Biochemist: What is the target?

Structural biologist: It is a RimJ/RimL family protein N-acetyltransferase from Motilibacter peucedani, possibly just one domain of it. The site is mostly a surface of strands, bordered by loops and helices. All structures and changes in binding here are computed, and none is confirmed by measurement.

Biochemist: The target sequence is: MGPVPAIPPTTLRTDRLLLRAFTSDDEDAVLAACEDAEIQRWTTVPSPYRRAHARAFVRELVPSWWAEGSAAVFAVERRGELAACVGLHRRRPDPAVAEIGFWCAPGHRGRGVVTEAVAEVAAWGFDQLGLARLEWYAEVGNLASRRVADKLGFAPEGVARGLIAHRGVRVDVWCAALLAGELVRPGPPSD

The starting binder, a nanobody numbered sequentially along its chain, is: DVQLVESGGGLVQPGGSLRLSCAYSGSTDGIMALDWYRQAPGKERELVAGINLLAAFFADSTNYADSVKGRFTISRDSAKNTVYLQMNSLKPEDTAVYYCNAVRWRSGKTYNYWGQGTQVTVSS

Predicted structure:
């Protein structure tokens, strides 16, 4: 397989959201979000989450993923605050297949932020990265994540029993995918 | 099918270090986890460390057995299709055959693939 081309840092916008590159100025906000009990429960962020993890994330991991072309990870800004994180991670060996991942900061939940941001990132991935297939996975029971996938038109593909270890326990995982042309864009949200 | 080949085992003194490697190849699409297990004589195979390839915005989410936390580190070089287990501060109870495992999701089913194992012996 040939190398995957770099993805230059990209900024995306909606009426109320700015989707931008992370910077070192985001370290405190990332730490605060990833210490949150819901993010800890439903995502694979390190536990316990430490400042060194936030520092490595904003300064090393995310920039290297953009440079390698292996992932595009956006800081989602709402009203000048970090509201969410949305990322596209390319699958190996086929770079036309990616996985969408996200979390929403506690103070920004229940306002359609993640759905709006994921829709924008997904559209960009299909249009600009040449994605053929976008995959979504969530631990069974993560209803908030499932609602995002459902609203955006992800089609269920099954339950992968015991697929990954999470916090020392094997968990069942919902699997769904979105193909090019299938994205359901929600209407403009009321903020 | 996925093929897994472990290397790097050997004899080491207590307190020493070893680094295991696992090269994986074949039908690698759909691999969702890469794990190290170990099996000591007379014991059941147990998970030592794992990398989850899901939750992709964190690339590699790692998990460790309590008995190895702080001493062992799992990592991956995706360009080389290789997963590593760095083992520091080794103890006699770490003596076991270490196995690499890949978990693949394909066509609605989960598949597990195993390497042949590599022996680690911690002895004075």
């Amino acid at each position: 397989m040939g190398p995957v081309p770099a993805i230059p840092p990209t900024t995306l916008r909606t009426d109320r959201l700015l989707l931008r590159a992370f910077t070192s100025d985001d370290e405190d906000a990332v730490l605060a979000a990833c210490e949150d009990a819901e993010i800890q429960r439903w995502t694979t962020v390190p536990s316990p989450y430490r400042r060194a993890h936030a520092r490595a994330f904003v300064r090393e991991l995310v920039p290297s993923w953009w440079a390698e072309g292996s992932a595009a990870v956006f800081a989602v800004e709402r009203r000048g605050e970090l509201a969410a994180c949305v990322g596209l991670h390319r699958r190996r060996p086929d770079p036309a297949v990616a996985e969408i991942g996200f979390w929403c900061a506690p103070g920004h939940r229940g306002r359609g932020v993640v759905t709006e941001a994921v829709a924008e990132v997904a559209a960009w991935g299909f249009d600009q990265l040449g994605l053929a297939r976008l995959e979504w996975y969530a631990e069974v029971g993560n209803l908030a994540s499932r609602r995002v996938a459902d609203k955006l038109g992800f089609a269920p593909e099954g339950v992968a029993r015991g697929l990954i270890a999470h916090r020392g326990v094997r968990v069942d995982v919902w699997c769904a995918a979105l193909l090019a042309g299938e994205l359901v864009r929600p209407g403009p949200p009321s903020d | 099918d996925v093929q897994l080949v472990e290397s790097g085992g050997g004899l080491v003194q207590p307190g020493g270090s070893l680094r295991l490697s696992c090269a994986y190849s074949g039908s690698t699409d759909g691999i969702m986890a890469l794990d190290w297990y170990r099996q000591a004589p007379g014991k059941e195979r147990e998970l030592v460390a794992g990398i989850n390839l899901l939750a992709a915005f964190f690339a590699d989410s790692t998990n460790y057995a309590d008995s190895v936390k702080g001493r062992f580190t799992i990592s991956r070089d995706s360009a080389k299709n290789t997963v590593y287990l760095q083992m520091n501060s080794l103890k006699p109870e770490d003596t076991a055959v270490y196995y690499c495992n890949a978990v693949r999701w394909r066509s609605g089913k989960t598949y597990n693939y195993w390497g042949q194992g590599t022996q680690v012996t911690v002895s004075s």

What happens with N52R, L53W and W105F?

Structural biologist: In CDR2, N52 rests against target I164, and L53 makes a backbone hydrogen bond to target R91. In CDR3, W105 covers target V159, A160 and C175. The variant is predicted to weaken binding greatly. R52 hydrogen-bonds to the backbone of target L163 but brings positive charge near target R170. W53 has no stable contact, and the smaller F105 loses target V159. Any of these could contribute.

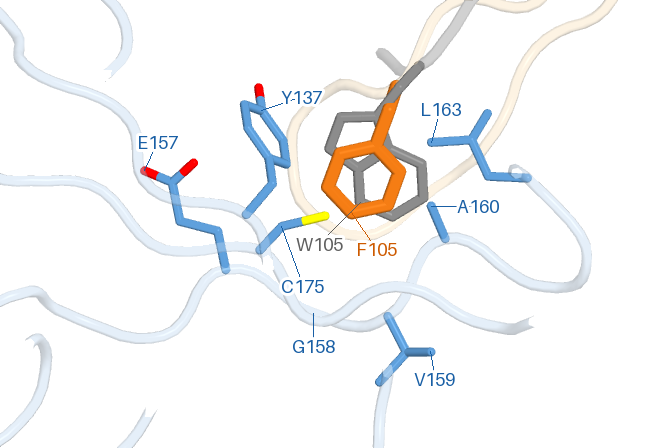
W105F beside target V159, A160 and C175, with the old side chain gray, the new one orange and target residues blue. Throughout, dashed lines are the polar contacts of just the one model drawn; a bond that most other predictions lack is treated as absent in the text.

Biochemist: What about D35K, L54F and F57S?

Structural biologist: D35 in CDR1 forms a salt bridge with target R170. In CDR2, L54 contacts target E99, Y137 and I164, while F57 meets target T43, F102 and W103. Together the changes are predicted to weaken binding sharply. No reliable complex emerges, though placing lysine opposite an arginine is one plausible problem.

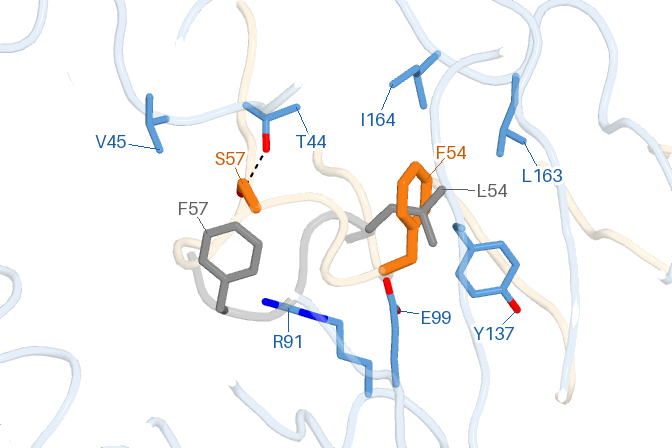
L54F and F57S with target T44, E99, Y137 and I164.

Biochemist: And T28D, M32F and T110V?

Structural biologist: In CDR1, T28 has no lasting contact, and M32 lies against target R91, Y137 and L163. T110 in CDR3 grazes target A160, R161 and L163. This combination is predicted to strengthen binding and becomes the baseline. D28 forms a salt bridge with target R92, F32 keeps the methionine's partners, and V110 settles against target A160. Both charge pairing and nonpolar contact may help.

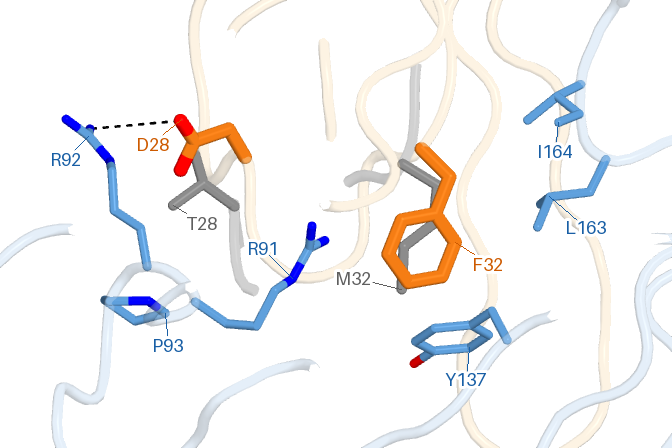
M32F and T28D near target R91, R92, Y137 and L163.

Biochemist: How do D29V, A33M and W105R compare with that?

Structural biologist: In CDR1, D29 touches target P93, and A33 brushes target L163 and I164. W105 spans target G158 to A160, plus C175. The variant is predicted to weaken binding substantially. V29 keeps its partner, M33 reaches target I164 and A165, and R105 forms a salt bridge with target E157 but leaves G158 to A160. The new charge pair may be poor compensation for the lost ring.

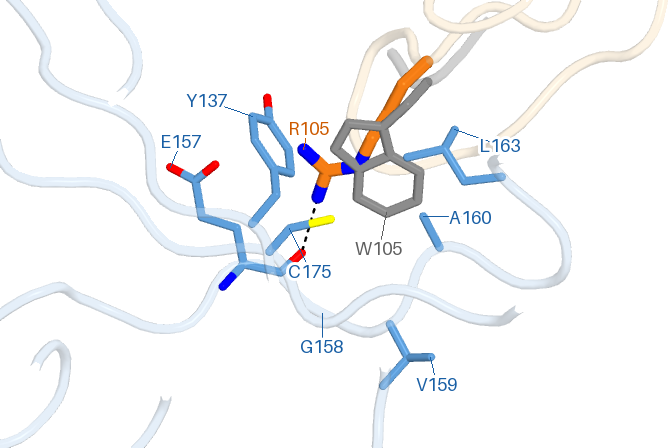
W105R with target E157, V159, A160 and C175.

Biochemist: What do G30F and N101L do?

Structural biologist: G30 in CDR1 has no regular partner, and N101 in CDR3 only skims target R170. Binding is predicted to stay about the same, so the baseline stands. F30 just grazes target R92 and L101 makes no consistent contact, so the added hydrophobic surface apparently finds little use.

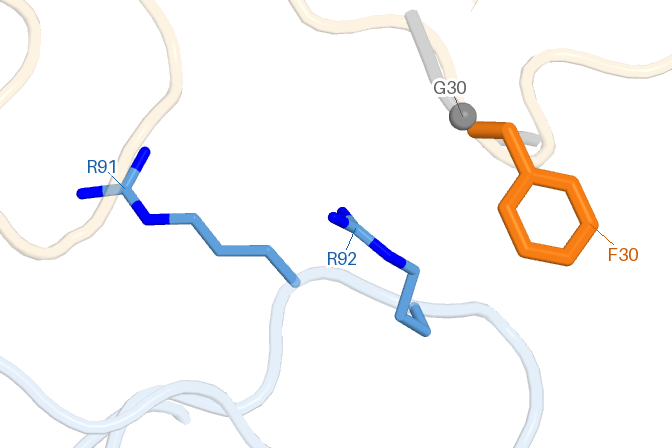
G30F near target R91 and R92.

Biochemist: And F57T with V103Y?

Structural biologist: The binder's F57 now lies against target G101, and V103 in CDR3 against target L163. No clear change in binding is predicted, and neither is kept. T57 contacts target T44, and Y103 adds target R170, while the binder's L53 loses its hydrogen bond to target R91. Gains and losses may cancel.

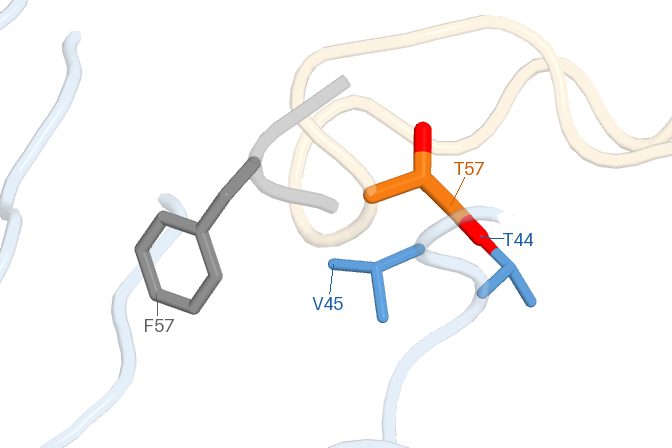
F57T near target T44 and V45, with the old binder laid onto the new pose.

Biochemist: What follows from D29F, F32L and V110Y?

Structural biologist: D29 contacts target P93, F32 meets target R91, Y137 and L163, and V110 sits on target A160. These changes are predicted to weaken binding severely. The complex cannot be modelled with confidence, so there are no contacts to explain why.

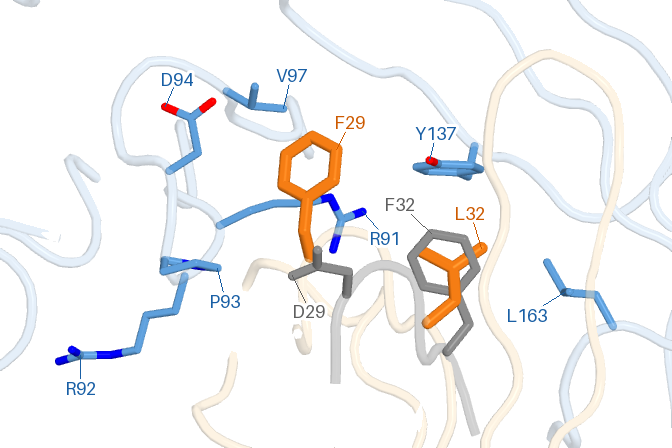
F32L and D29F with target R91, P93, Y137 and L163.

Biochemist: How about F57P and G108R?

Structural biologist: The binder's F57 rests on target G101, while G108 in CDR3 has no stable partner. The pair is predicted to strengthen binding, giving a new baseline. P57 fits against target C85, G101 and F102, and R108 contacts target E157 and hydrogen-bonds to its backbone. The binder's A56, F58 and A59 also gain contact with target H89, T43 and W65, respectively. Proline restricts the backbone and may hold CDR2 in a suitable shape, but its effect cannot be separated from the arginine's.

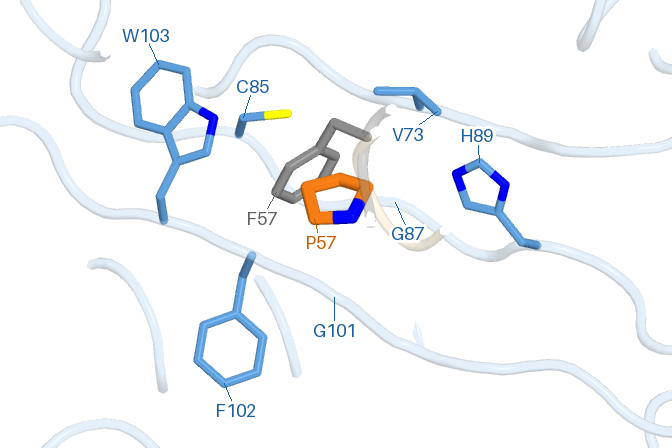
F57P with target C85, G101, F102 and W103.

Biochemist: What about G30L and V110I?

Structural biologist: G30 brushes target R91, and V110 contacts target A160 and R161. The variant is predicted to weaken binding by a wide margin. L30 reaches target R92 and I110 adds target L163, but D28 loses its salt bridge to target R92, and F32 leaves target R91. Leucine may disturb CDR1, although the isoleucine could also be responsible.

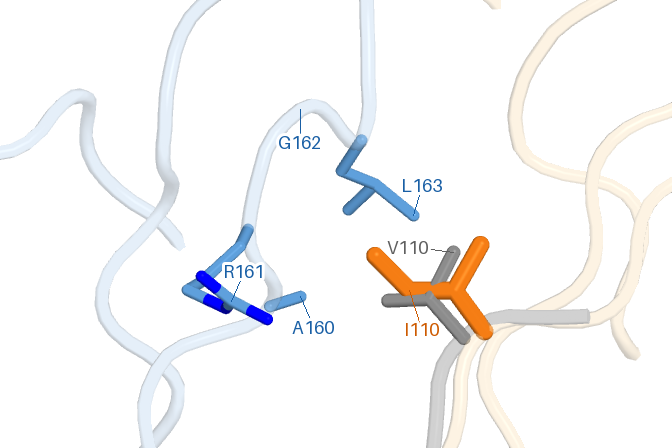
V110I beside target A160, R161 and L163.

Biochemist: And G30W with V110M?

Structural biologist: The same glycine near target R91 and valine on target A160 and R161 are replaced. This is predicted to weaken binding and is not kept. W30 lies against target R91, V97 and E135, while M110 trades target A160 for L163. In CDR2, A56 loses target H89 and E99, and P57 loses target F102. The new contacts may come at the expense of that loop's fit.

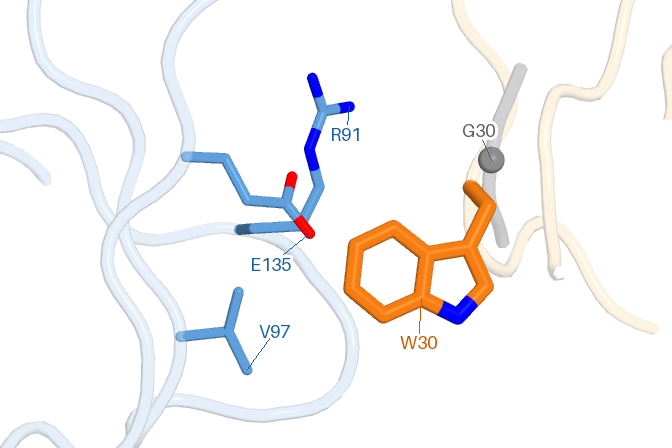
G30W with target R91, V97 and E135.

Biochemist: What do P57E and W105Y do?

Structural biologist: P57 sits against target C85, G101 and F102, and W105 covers target G158 to A160 and C175. Together they are predicted to weaken binding. E57 only skims target W65 and H89, perhaps because a carboxylate suits proline's largely nonpolar niche poorly. Y105 gains target Y137 and L163 but gives up G158 and V159.

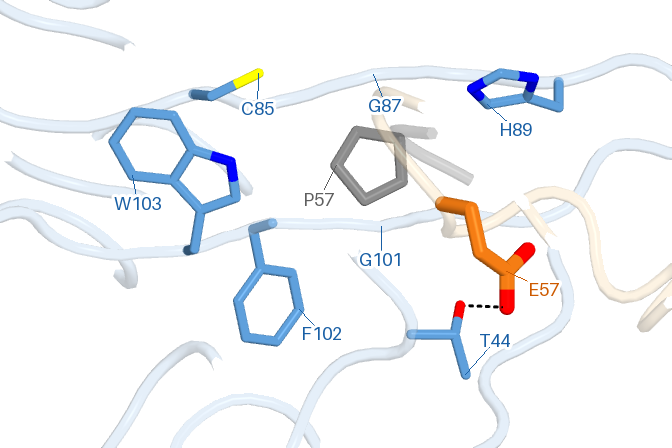
P57E with target C85, H89, G101 and F102.

Biochemist: How do F32K and A56D fare?

Structural biologist: F32 contacts target R91, Y137 and L163, and A56 contacts target H89, E99 and I100. Predicted binding is essentially unchanged, so the baseline stays. K32 retains target Y137 and L163, though its charge lies near target R91. D56 hydrogen-bonds to target T44 and makes a backbone hydrogen bond with target H89, while P57 loses target G101 and F102. The polar gains may offset the lost packing.

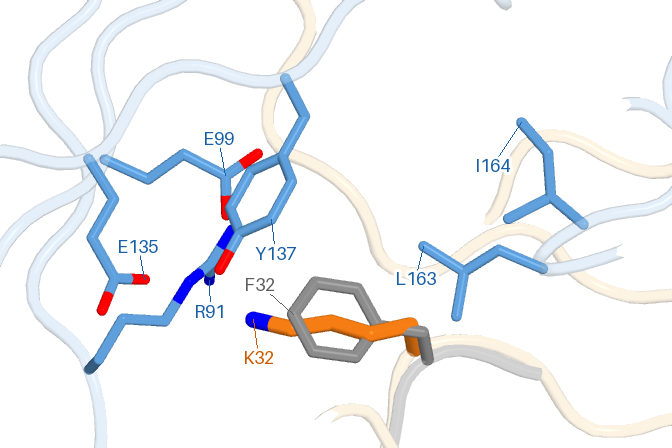
F32K near target R91, Y137 and L163.

Biochemist: And N52L, F58I and W105F?

Structural biologist: N52 touches target I164, F58 in CDR2 meets target T43, V45 and W103, and W105 covers target G158 to A160 and C175. The set is predicted to weaken binding drastically. No dependable pose results. Shrinking both aromatic side chains might cost too much packing, but N52L may matter too.

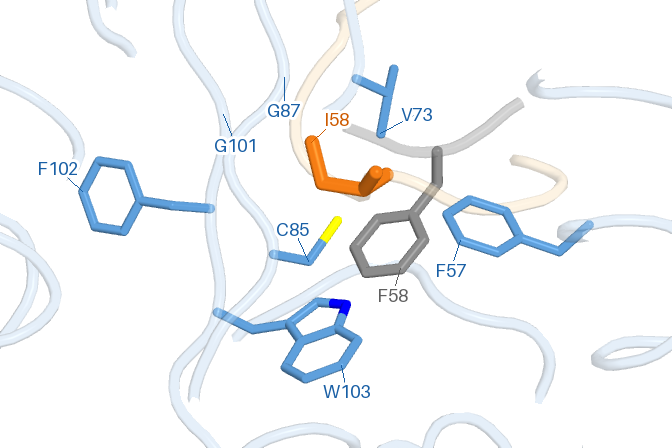
F58I with target F57, F102 and W103.

Biochemist: What about G30S, P57F and R108G?

Structural biologist: G30 grazes target R91, P57 contacts target C85, G101 and F102, and R108 engages target E157. This variant, which restores two starting residues, is predicted to weaken binding. S30 still only grazes its neighbour, and G108 loses target E157. The binder's F57 keeps proline's partners and adds the target's F57 and W103, yet A56 loses target H89 and E99. That supports the value of P57 and R108 together, though G30S clouds the comparison.

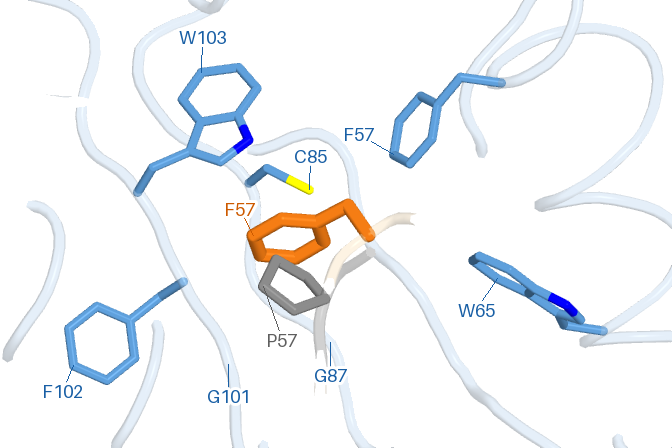
P57F with target F57, C85, G101, F102 and W103.

Biochemist: And G30D with F32K?

Structural biologist: G30 lightly touches target R91, and F32 meets target R91, Y137 and L163. The pair is predicted to strengthen binding and is carried forward. D30 just brushes target R92, while K32 contacts target L163 and sits near the like charge of target R91. These contacts do not explain the gain. Aspartate may complement the nearby arginines at a distance, but neither change appears alone.

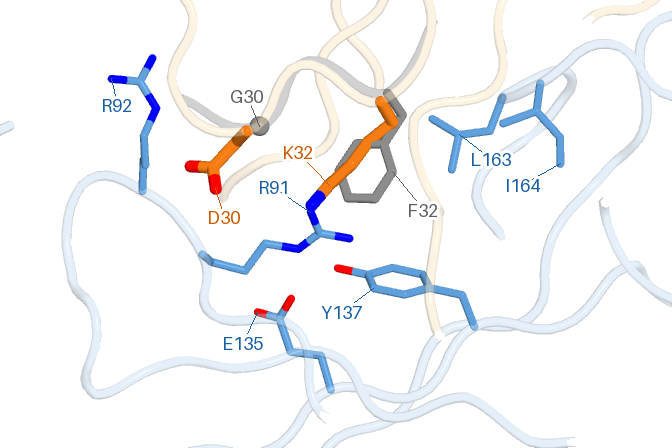
F32K and G30D near target R91, R92 and L163.

Biochemist: What happens with D35S and A56G?

Structural biologist: D35 pairs with target R170, and A56 rests against target H89 and E99. The variant is predicted to weaken binding, leaving the baseline in place. S35 has no stable contact, and G56 makes a backbone hydrogen bond with target H89. K32 gains a salt bridge to target E135, while the binder's N63 loses a hydrogen bond to target R167. Losing the bridge to target R170 and alanine's methyl group probably outweighs the gains.

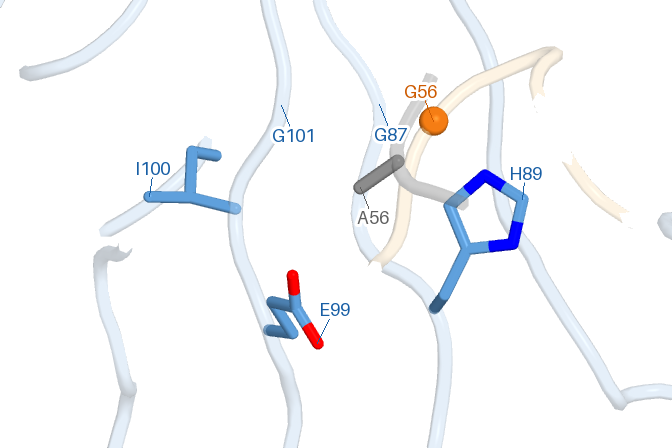
A56G with target H89, E99 and I100.

Biochemist: Which design is best overall?

Structural biologist: The one carrying T28D, G30D, M32K, F57P, G108R and T110V. It is predicted to strengthen binding greatly relative to the start, and its interface is modelled with confidence.

Its sequence is: DVQLVESGGGLVQPGGSLRLSCAYSGSDDDIKALDWYRQAPGKERELVAGINLLAAPFADSTNYADSVKGRFTISRDSAKNTVYLQMNSLKPEDTAVYYCNAVRWRSRKVYNYWGQGTQVTVSS

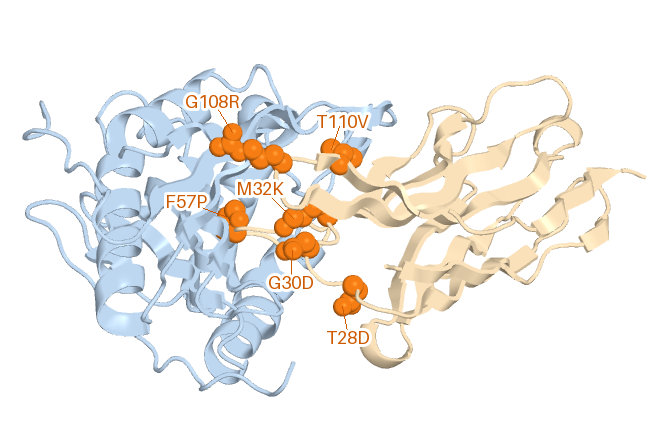
The final complex, with the target pale blue, the binder pale orange and side chains that differ from the start as orange spheres.

Biochemist: So what does this target want from a binder?

Structural biologist: The predictions favor acidic side chains facing its arginines: D28 at target R92, D35 at target R170, and possibly D30 near R92. Position 32 accommodates phenylalanine or lysine against target L163.

In CDR2, they favor a close, mostly nonpolar fit, with L54 at target Y137, A56 by target H89 and E99, P57 on target C85, G101 and F102, and aromatic F58 against target W103. Framework N63 adds hydrogen bonds to the backbone of target A165 and R167. In CDR3, they favor broad W105 over target V159, A160 and C175, long, basic R108 by target E157, and compact V110 on target A160.

They argue against replacing D35 or W105, enlarging V110, or putting glutamate at 57, and bulky hydrophobic residues at 30 bring no predicted benefit. Because the changes come in groups, each preference remains an inference.